Researcher: The target is a Zona occludens toxin N-terminal domain-containing protein from Pseudomonadaceae, with this sequence: MTPPKIAYLEISPRQTGKTERLIQLAQPYLVAGRKVCFVTVKGLVEDLRRRLPGAVILEDGEDVLFGEDVENAVWFYDEFDWLNSTRIRADAFYATTPRFQRTAGINTSENDLLLRLIEANNRYFCRYTWQIHMSDILEEARASHSPEEFRLLYLGEFLK

The starting design is a 64-residue minibinder: SVARLIAKIVFDEFGLEAILQIDGLSPDEFRVKDYEEGKNFKVIVKDGIVSAEEISEEEYDKLQ

This is the structural model for those sequences.
């Protein structure tokens, strides 16, 4: 059996618009009358319920009240490197800031969800980055993080 | 999607079997990195037409 193929994979630094892009991708499905299930981190749930009325917005690990019907839903996983309940679903949409550094040869698509999602996305992913000259946020982040944390969280460099 | 089209063109035109990172620079401009062979590309998408050009690592780093 071939593993399912996903529709979208984005791996981008913090505060680069990942959630907004997923919202924009979800809206046409809602307009078309499709059921949308959108999993995100707790702090974003209330905002997403306002932004995507009609969608089922879930916290990590939250059970869906309409279990059988959700197999035909379009699934979105926001910040999946920070979730524990992410599943690979056919035609689903995924975005994250990387939480963990990966090392080639140690981390593989057999032992790491993010690398498995790259395989399920036909071995490519999108990234949107900060422009280097644009933000006091980057200067504060550089000053308040170790170089390794800064490169991971604010530059999105997750694979060595 | 645009990213899928870009990936297809880069894989097909350059014969790559790699992991591609596709950085969005603007609505019409992208830079692409091949994680296995270290090759770099500039990609322009205009009017549904994708053009890809292999570039040096130095040129890649300037496209931010």
């Amino acid at each position: 059996m071939t593993p399912p193929k996903i529709a979208y994979l984005e791996i981008s630094p913090r505060q680069t618009g990942k959630t907004e892009r997923l919202i924009q991708l979800a809206q046409p499905y809602l307009v078309a009358g499709r059921k949308v299930c959108f999993v995100t981190v707790k702090g974003l749930v209330e905002d997403l319920r306002r932004r995507l009325p009609g969608a089922v917005i879930l916290e990590d690990g939250e059970d869906v009240l309409f279990g059988e019907d959700v197999e035909n839903a379009v699934w979105f996983y926001d910040e999946f490197d920070w979730l524990n309940s992410t599943r690979i679903r056919a035609d689903a949409f995924y975005a994250t800031t990387p939480r963990f550094q990966r090392t080639a040869g140690i981390n593989t698509s057999e032992n790491d969800l993010l690398l498995r999602l790259i395989e399920a996305n036909n071995r490519y992913f999108c990234r949107y980055t900060w422009q280097i000259h644009m933000s006091d946020i980057l200067e504060e982040a550089r000053a308040s993080h170790s170089p390794e944390e800064f490169r991971l969280l604010y530059l999105g460099e997750f694979l060595k | 999607s645009v990213a899928r089209l870009i990936a297809k063109i880069v894989f097909d035109e350059f014969g790559l079997e790699a992991i591609l990172q596709i950085d969005g620079l603007s609505p019409d401009e992208f830079r692409v990195k091949d994680y296995e062979e270290g090759k770099n590309f500039k990609v322009i998408v205009k009017d549904g037409i994708v053009s890809a050009e292999e570039i040096s690592e130095e040129e890649y780093d300037k496209l931010q």

Where do they meet?

Modeller: The binder's first strand, L20 to G24, pairs through backbone hydrogen bonds with target R123 to R127. The binder's first helix lies against target R123 and Y124, while binder I19 and Y35 cover target F125. These structures and all the binding effects are computed rather than measured, so they may be mistaken.

Researcher: The first candidate combines A18S and L20E. Binder A18 grazes target R123, and L20 rests on target Y124 while pairing with the backbone of R123 and F125. What happens?

Modeller: Predicted affinity decreases sharply, and no reliable bound arrangement emerges. A charge in place of the packed leucine is a plausible cause, though this pair cannot separate the two mutations.

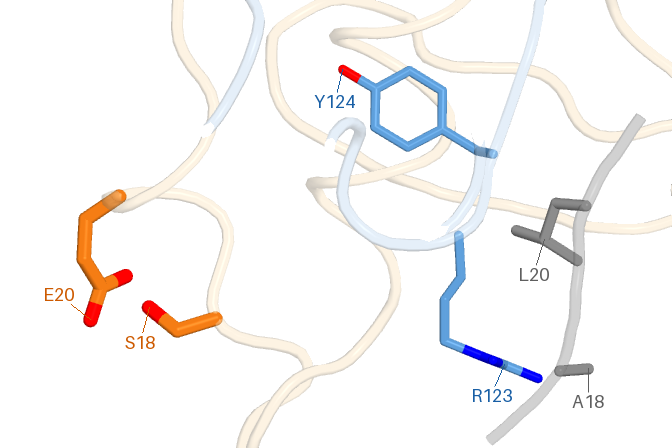
L20E and A18S are laid onto the earlier design's pose near target R123 and Y124, with old side chains gray, new ones orange and target residues blue. Only one of the repeated predictions is pictured each time, with dashes for its possible hydrogen bonds; some don't hold up in repeat predictions, and the text doesn't count them.

Researcher: What about R4E? This helix arginine only brushes target I6 and Y124.

Modeller: The calculation favors it, so it is carried forward. E4 lightly touches target K5 and Y124, and binder E36 loses a salt bridge to target R123. A negative charge probably suits the neighborhood of K5 better than a positive one.

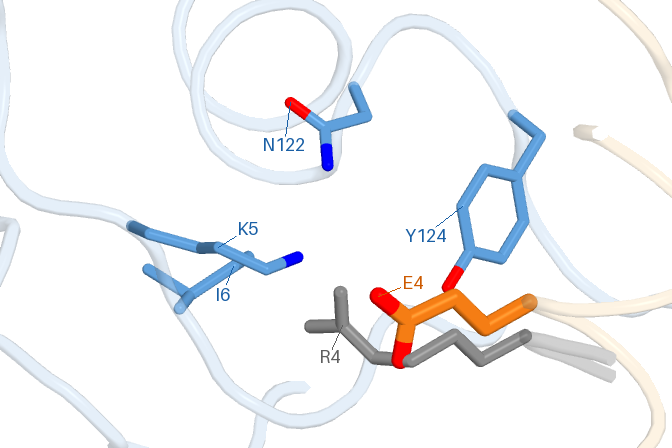
R4E is shown with target K5, I6, N122 and Y124.

Researcher: And L20M, at the strand leucine that rests on target Y124?

Modeller: It is far inferior by the score, and the binder cannot be placed with confidence. Methionine is also hydrophobic, which suggests that leucine's branched shape matters here.

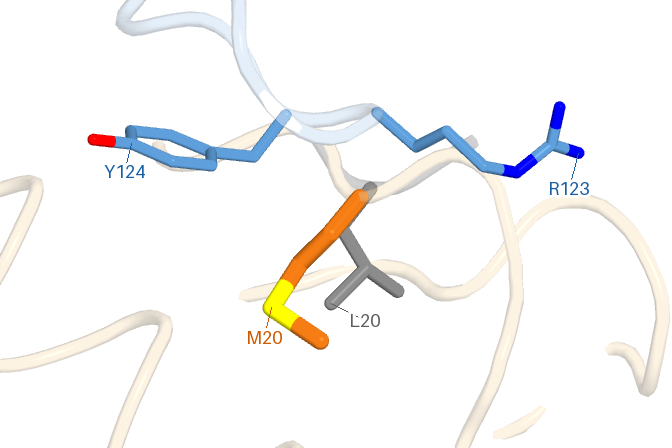
L20M is shown beside target R123 and Y124.

Researcher: E4Y puts a ring where the glutamate skims target K5 and Y124. How does it fare?

Modeller: The modelled interaction gets weaker. Y4 only grazes target Y124, and although binder E36 regains its salt bridge to target R123, that apparently does not make up for removing the charge near K5.

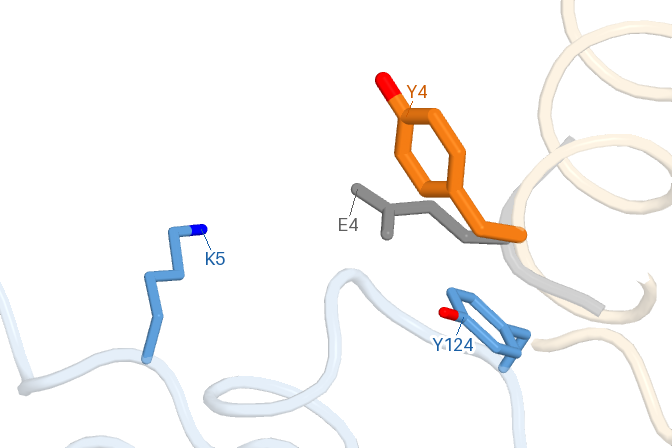
E4Y is shown with target K5 and Y124.

Researcher: Binder Q21 lies against target F125 and R127. What does Q21M do?

Modeller: It is computed to be unfavorable. Methionine keeps both contacts and the binder's E36 salt bridge returns, but binder E17 loses a backbone hydrogen bond to target R123. A polar amide may suit the spot beside target R127 better.

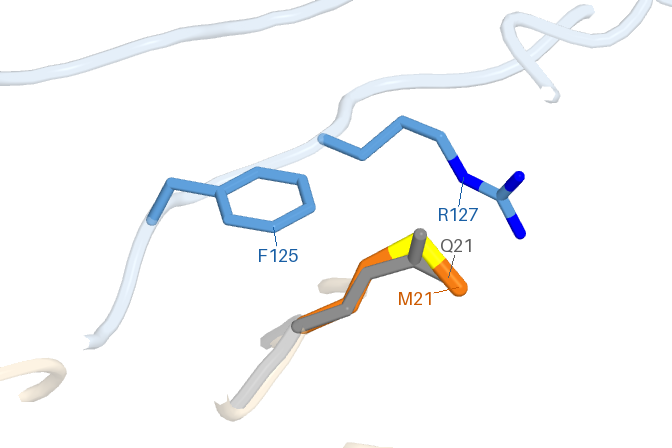
Q21M is shown against target F125 and R127.

Researcher: Next come A18T and I22V together. The alanine brushes target R123, while the isoleucine contacts target Y124 and pairs with the backbone of F125 and R127.

Modeller: Predicted affinity decreases. T18 gains a backbone hydrogen bond to target R123 as binder E17 loses its own. V22 keeps the strand pairing but no longer reaches target Y124. That lost packing may be the cost, though either mutation could contribute.

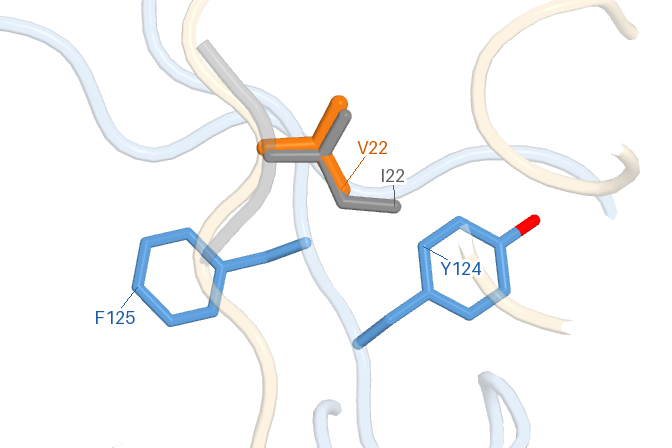
I22V is shown with target Y124 and F125.

Researcher: Suppose I22V comes with Q21L instead, changing the side chains on target Y124, F125 and R127?

Modeller: The calculation strongly disfavors this candidate and finds no dependable pose. Neighboring strand residues point opposite ways, so the pair may disturb packing on both faces of the sheet.

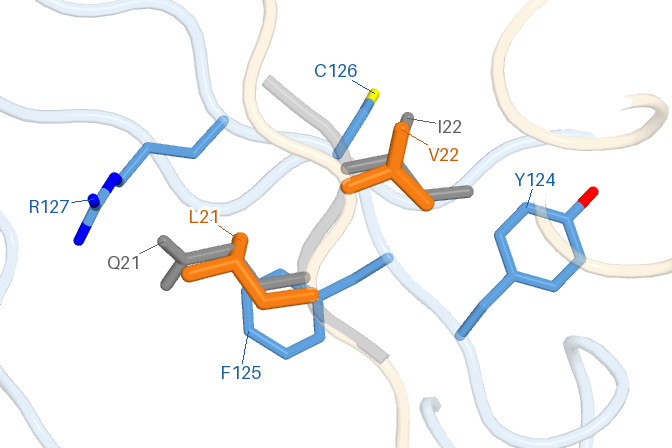
I22V and Q21L are shown with target Y124, F125, C126 and R127.

Researcher: In the best design so far, G24 at the strand's end hardly touches target R127 and Y128. What about G24F?

Modeller: The modelled interaction gets much stronger, and G24F is kept alongside R4E. F24 packs against target C126 and Y128 and pairs with the backbone of R127, while binder Q21 gains a hydrogen bond to that arginine. The ring likely covers surface that glycine leaves bare, and phenylalanine also adopts a strand conformation more readily.

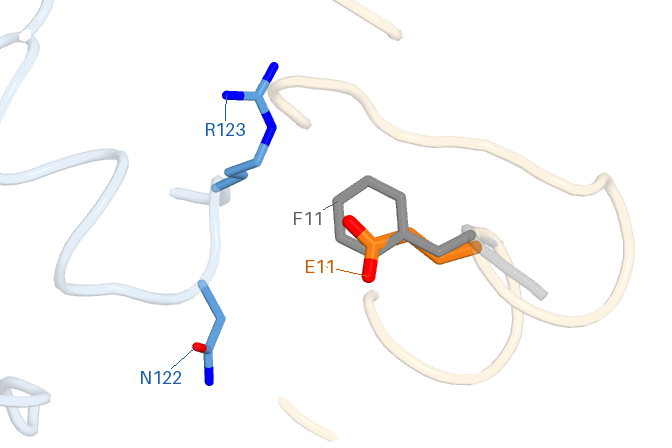
F11E is shown with target N122 and R123.

Researcher: Before building on that, take F11E, which precedes G24F and is made on the design carrying only R4E. Binder F11 leans on target R123.

Modeller: Predicted affinity decreases greatly, with no trustworthy pose, so F11 stays. Glutamate might be expected to pair with arginine, but it apparently offers nothing that replaces the ring's packing. The design carried forward thus has R4E and G24F.

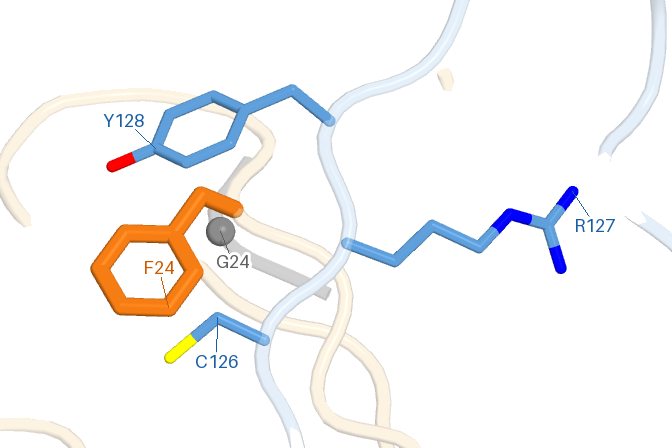
G24F is shown with target C126, R127 and Y128.

Researcher: What does F24E do, replacing the ring on target C126 and Y128?

Modeller: It is far inferior by the score. E24 touches and hydrogen bonds to target Y128, but loses the C126 contact and the backbone pairing with R127. Elsewhere, binder E4 settles against target Y124 and binder E17 loses its bond to target R123. A polar contact seems a poor substitute for the ring's coverage.

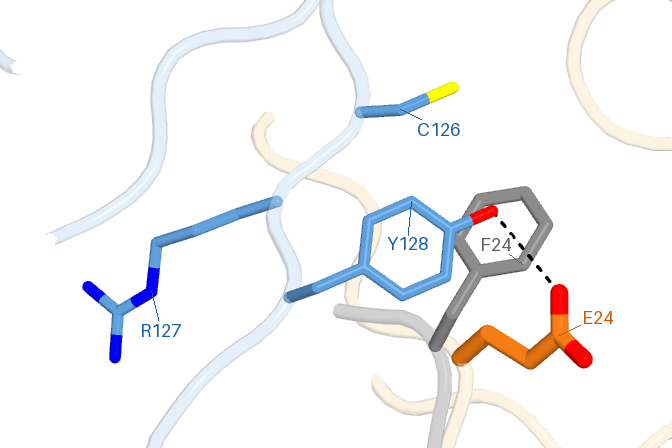
F24E is shown with target C126, R127 and Y128.

Researcher: Binder Q21 now hydrogen bonds to target R127 as well as lying against it and F125. How does Q21T compare?

Modeller: It is computed to be very unfavorable. Threonine keeps the packing but loses the hydrogen bond, probably because it is too short. Binder Y60 gains a bond to target R127, evidently without compensating.

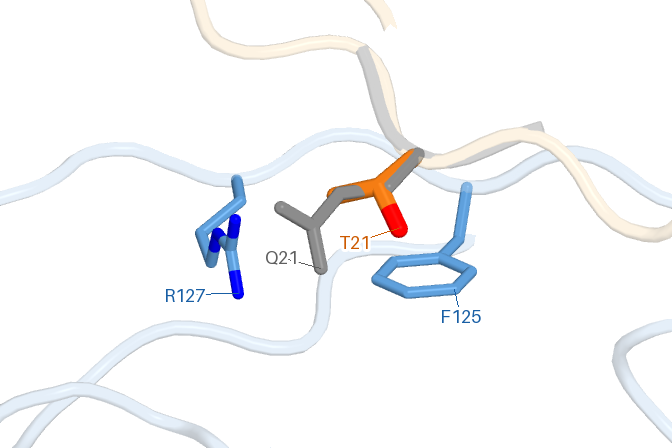
Q21T is shown beside target F125 and R127.

Researcher: And I19Q, in the loop where isoleucine nestles against target I118 and F125?

Modeller: The modelled interaction gets much weaker, and the binder has no well-defined placement. Burying an amide against this hydrophobic patch likely means shedding water without finding new hydrogen-bond partners.

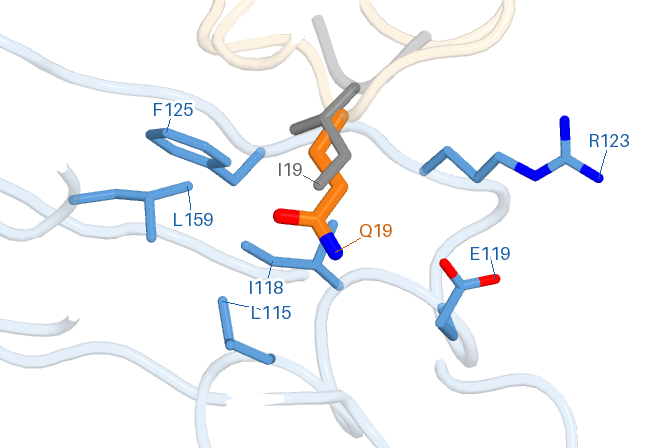
I19Q is shown among target L115, I118, E119, R123, F125 and L159.

Researcher: Another candidate joins E4M and A18I. The old residues just skim target Y124 and R123, respectively.

Modeller: The calculation heavily disfavors it. Both new side chains make the same light contacts, while binder Q21 loses its hydrogen bond to target R127. Removing the charge or crowding the loop could matter, but the contacts do not explain so large a change.

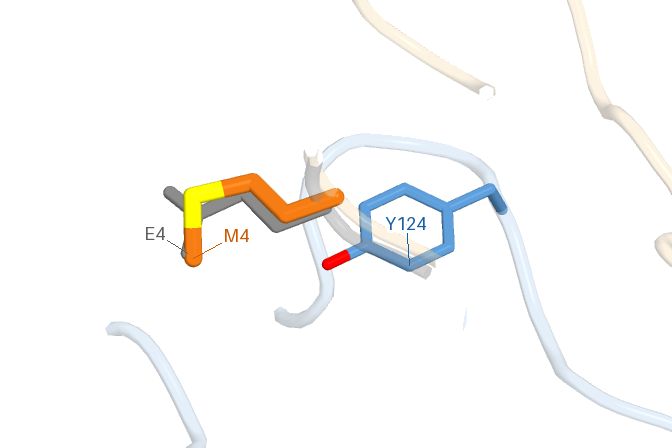
E4M is shown near target Y124.

Researcher: What about Q21L alone, at the glutamine that lies on target F125 and bonds to R127?

Modeller: Predicted affinity decreases, though less than with threonine. Leucine packs against both target residues but cannot form the hydrogen bond. Together with methionine and threonine, it suggests that this position benefits from both reach and a polar tip.

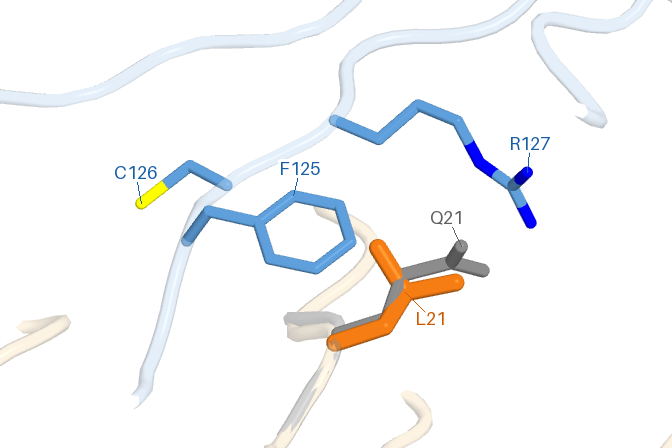
Q21L is shown with target F125, C126 and R127.

Researcher: Binder A7 sits on the helix, directly against target Y124. What does A7D do?

Modeller: It is far inferior by the score, and no convincing complex forms. There is probably little room for a larger, charged group against the ring, and aspartate also supports a helix less well than alanine.

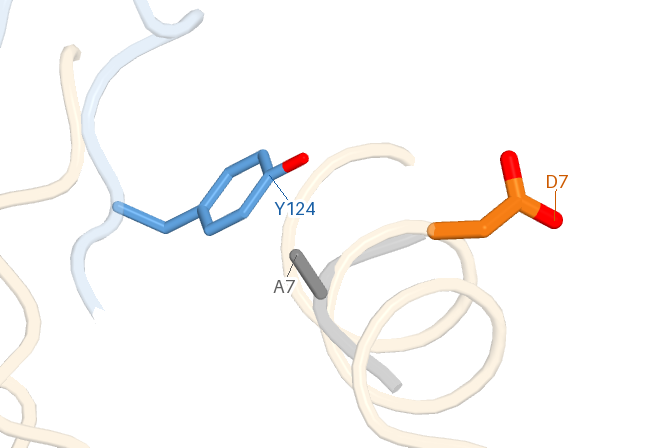
A7D is laid onto the earlier design's pose beside target Y124.

Researcher: Consider F11R with A18G. The phenylalanine leans on target R123, which the alanine only brushes.

Modeller: Predicted affinity increases, and both mutations are kept. R11 hydrogen bonds to the backbone of target N122 and R123, G18 still just grazes R123, and binder Q21 loses its bond to target R127. Arginine can donate hydrogen bonds to backbone carbonyls, as glutamate cannot, and glycine may relax the loop. Neither mutation can be credited alone.

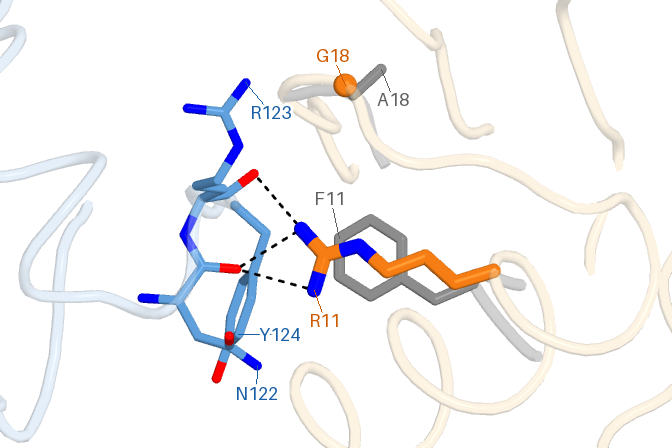
F11R and A18G are shown with target N122, R123 and Y124.

Researcher: Which design is best overall?

Modeller: The one carrying R4E, F11R, A18G and G24F, which is far superior to the start by the score and has a confidently predicted interface: SVAELIAKIVRDEFGLEGILQIDFLSPDEFRVKDYEEGKNFKVIVKDGIVSAEEISEEEYDKLQ

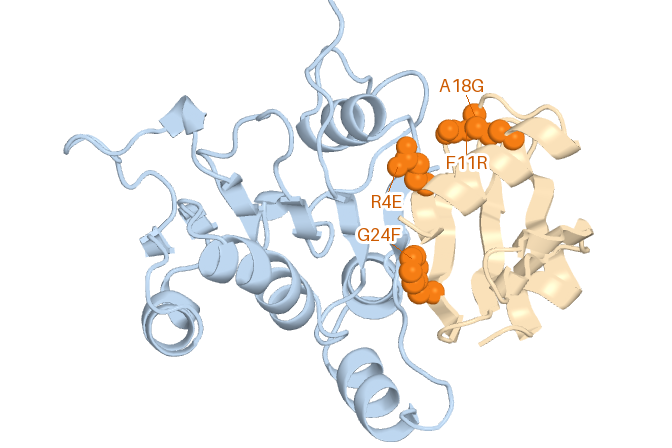
The whole final complex is shown with the target pale blue, the binder pale orange and the side chains that differ from the start as orange spheres.

Researcher: So what does this target want from a binder?

Modeller: The predictions favor a strand that pairs with target R123 to R127, supported by well-fitted hydrophobic side chains. Binder I19 covers target I118 and F125, binder L20, I22 and the small A7 gather around target Y124, and an aromatic ring at binder position 24 covers target C126 and Y128.

Around that core, they favor glutamine at binder position 21 beside target R127, glutamate at 4 near target K5, and arginine at 11 together with glycine at 18. They argue against acidic residues at 7, 11 or 24, a polar residue at 19, and swapping L20 or Q21 even for side chains of similar size.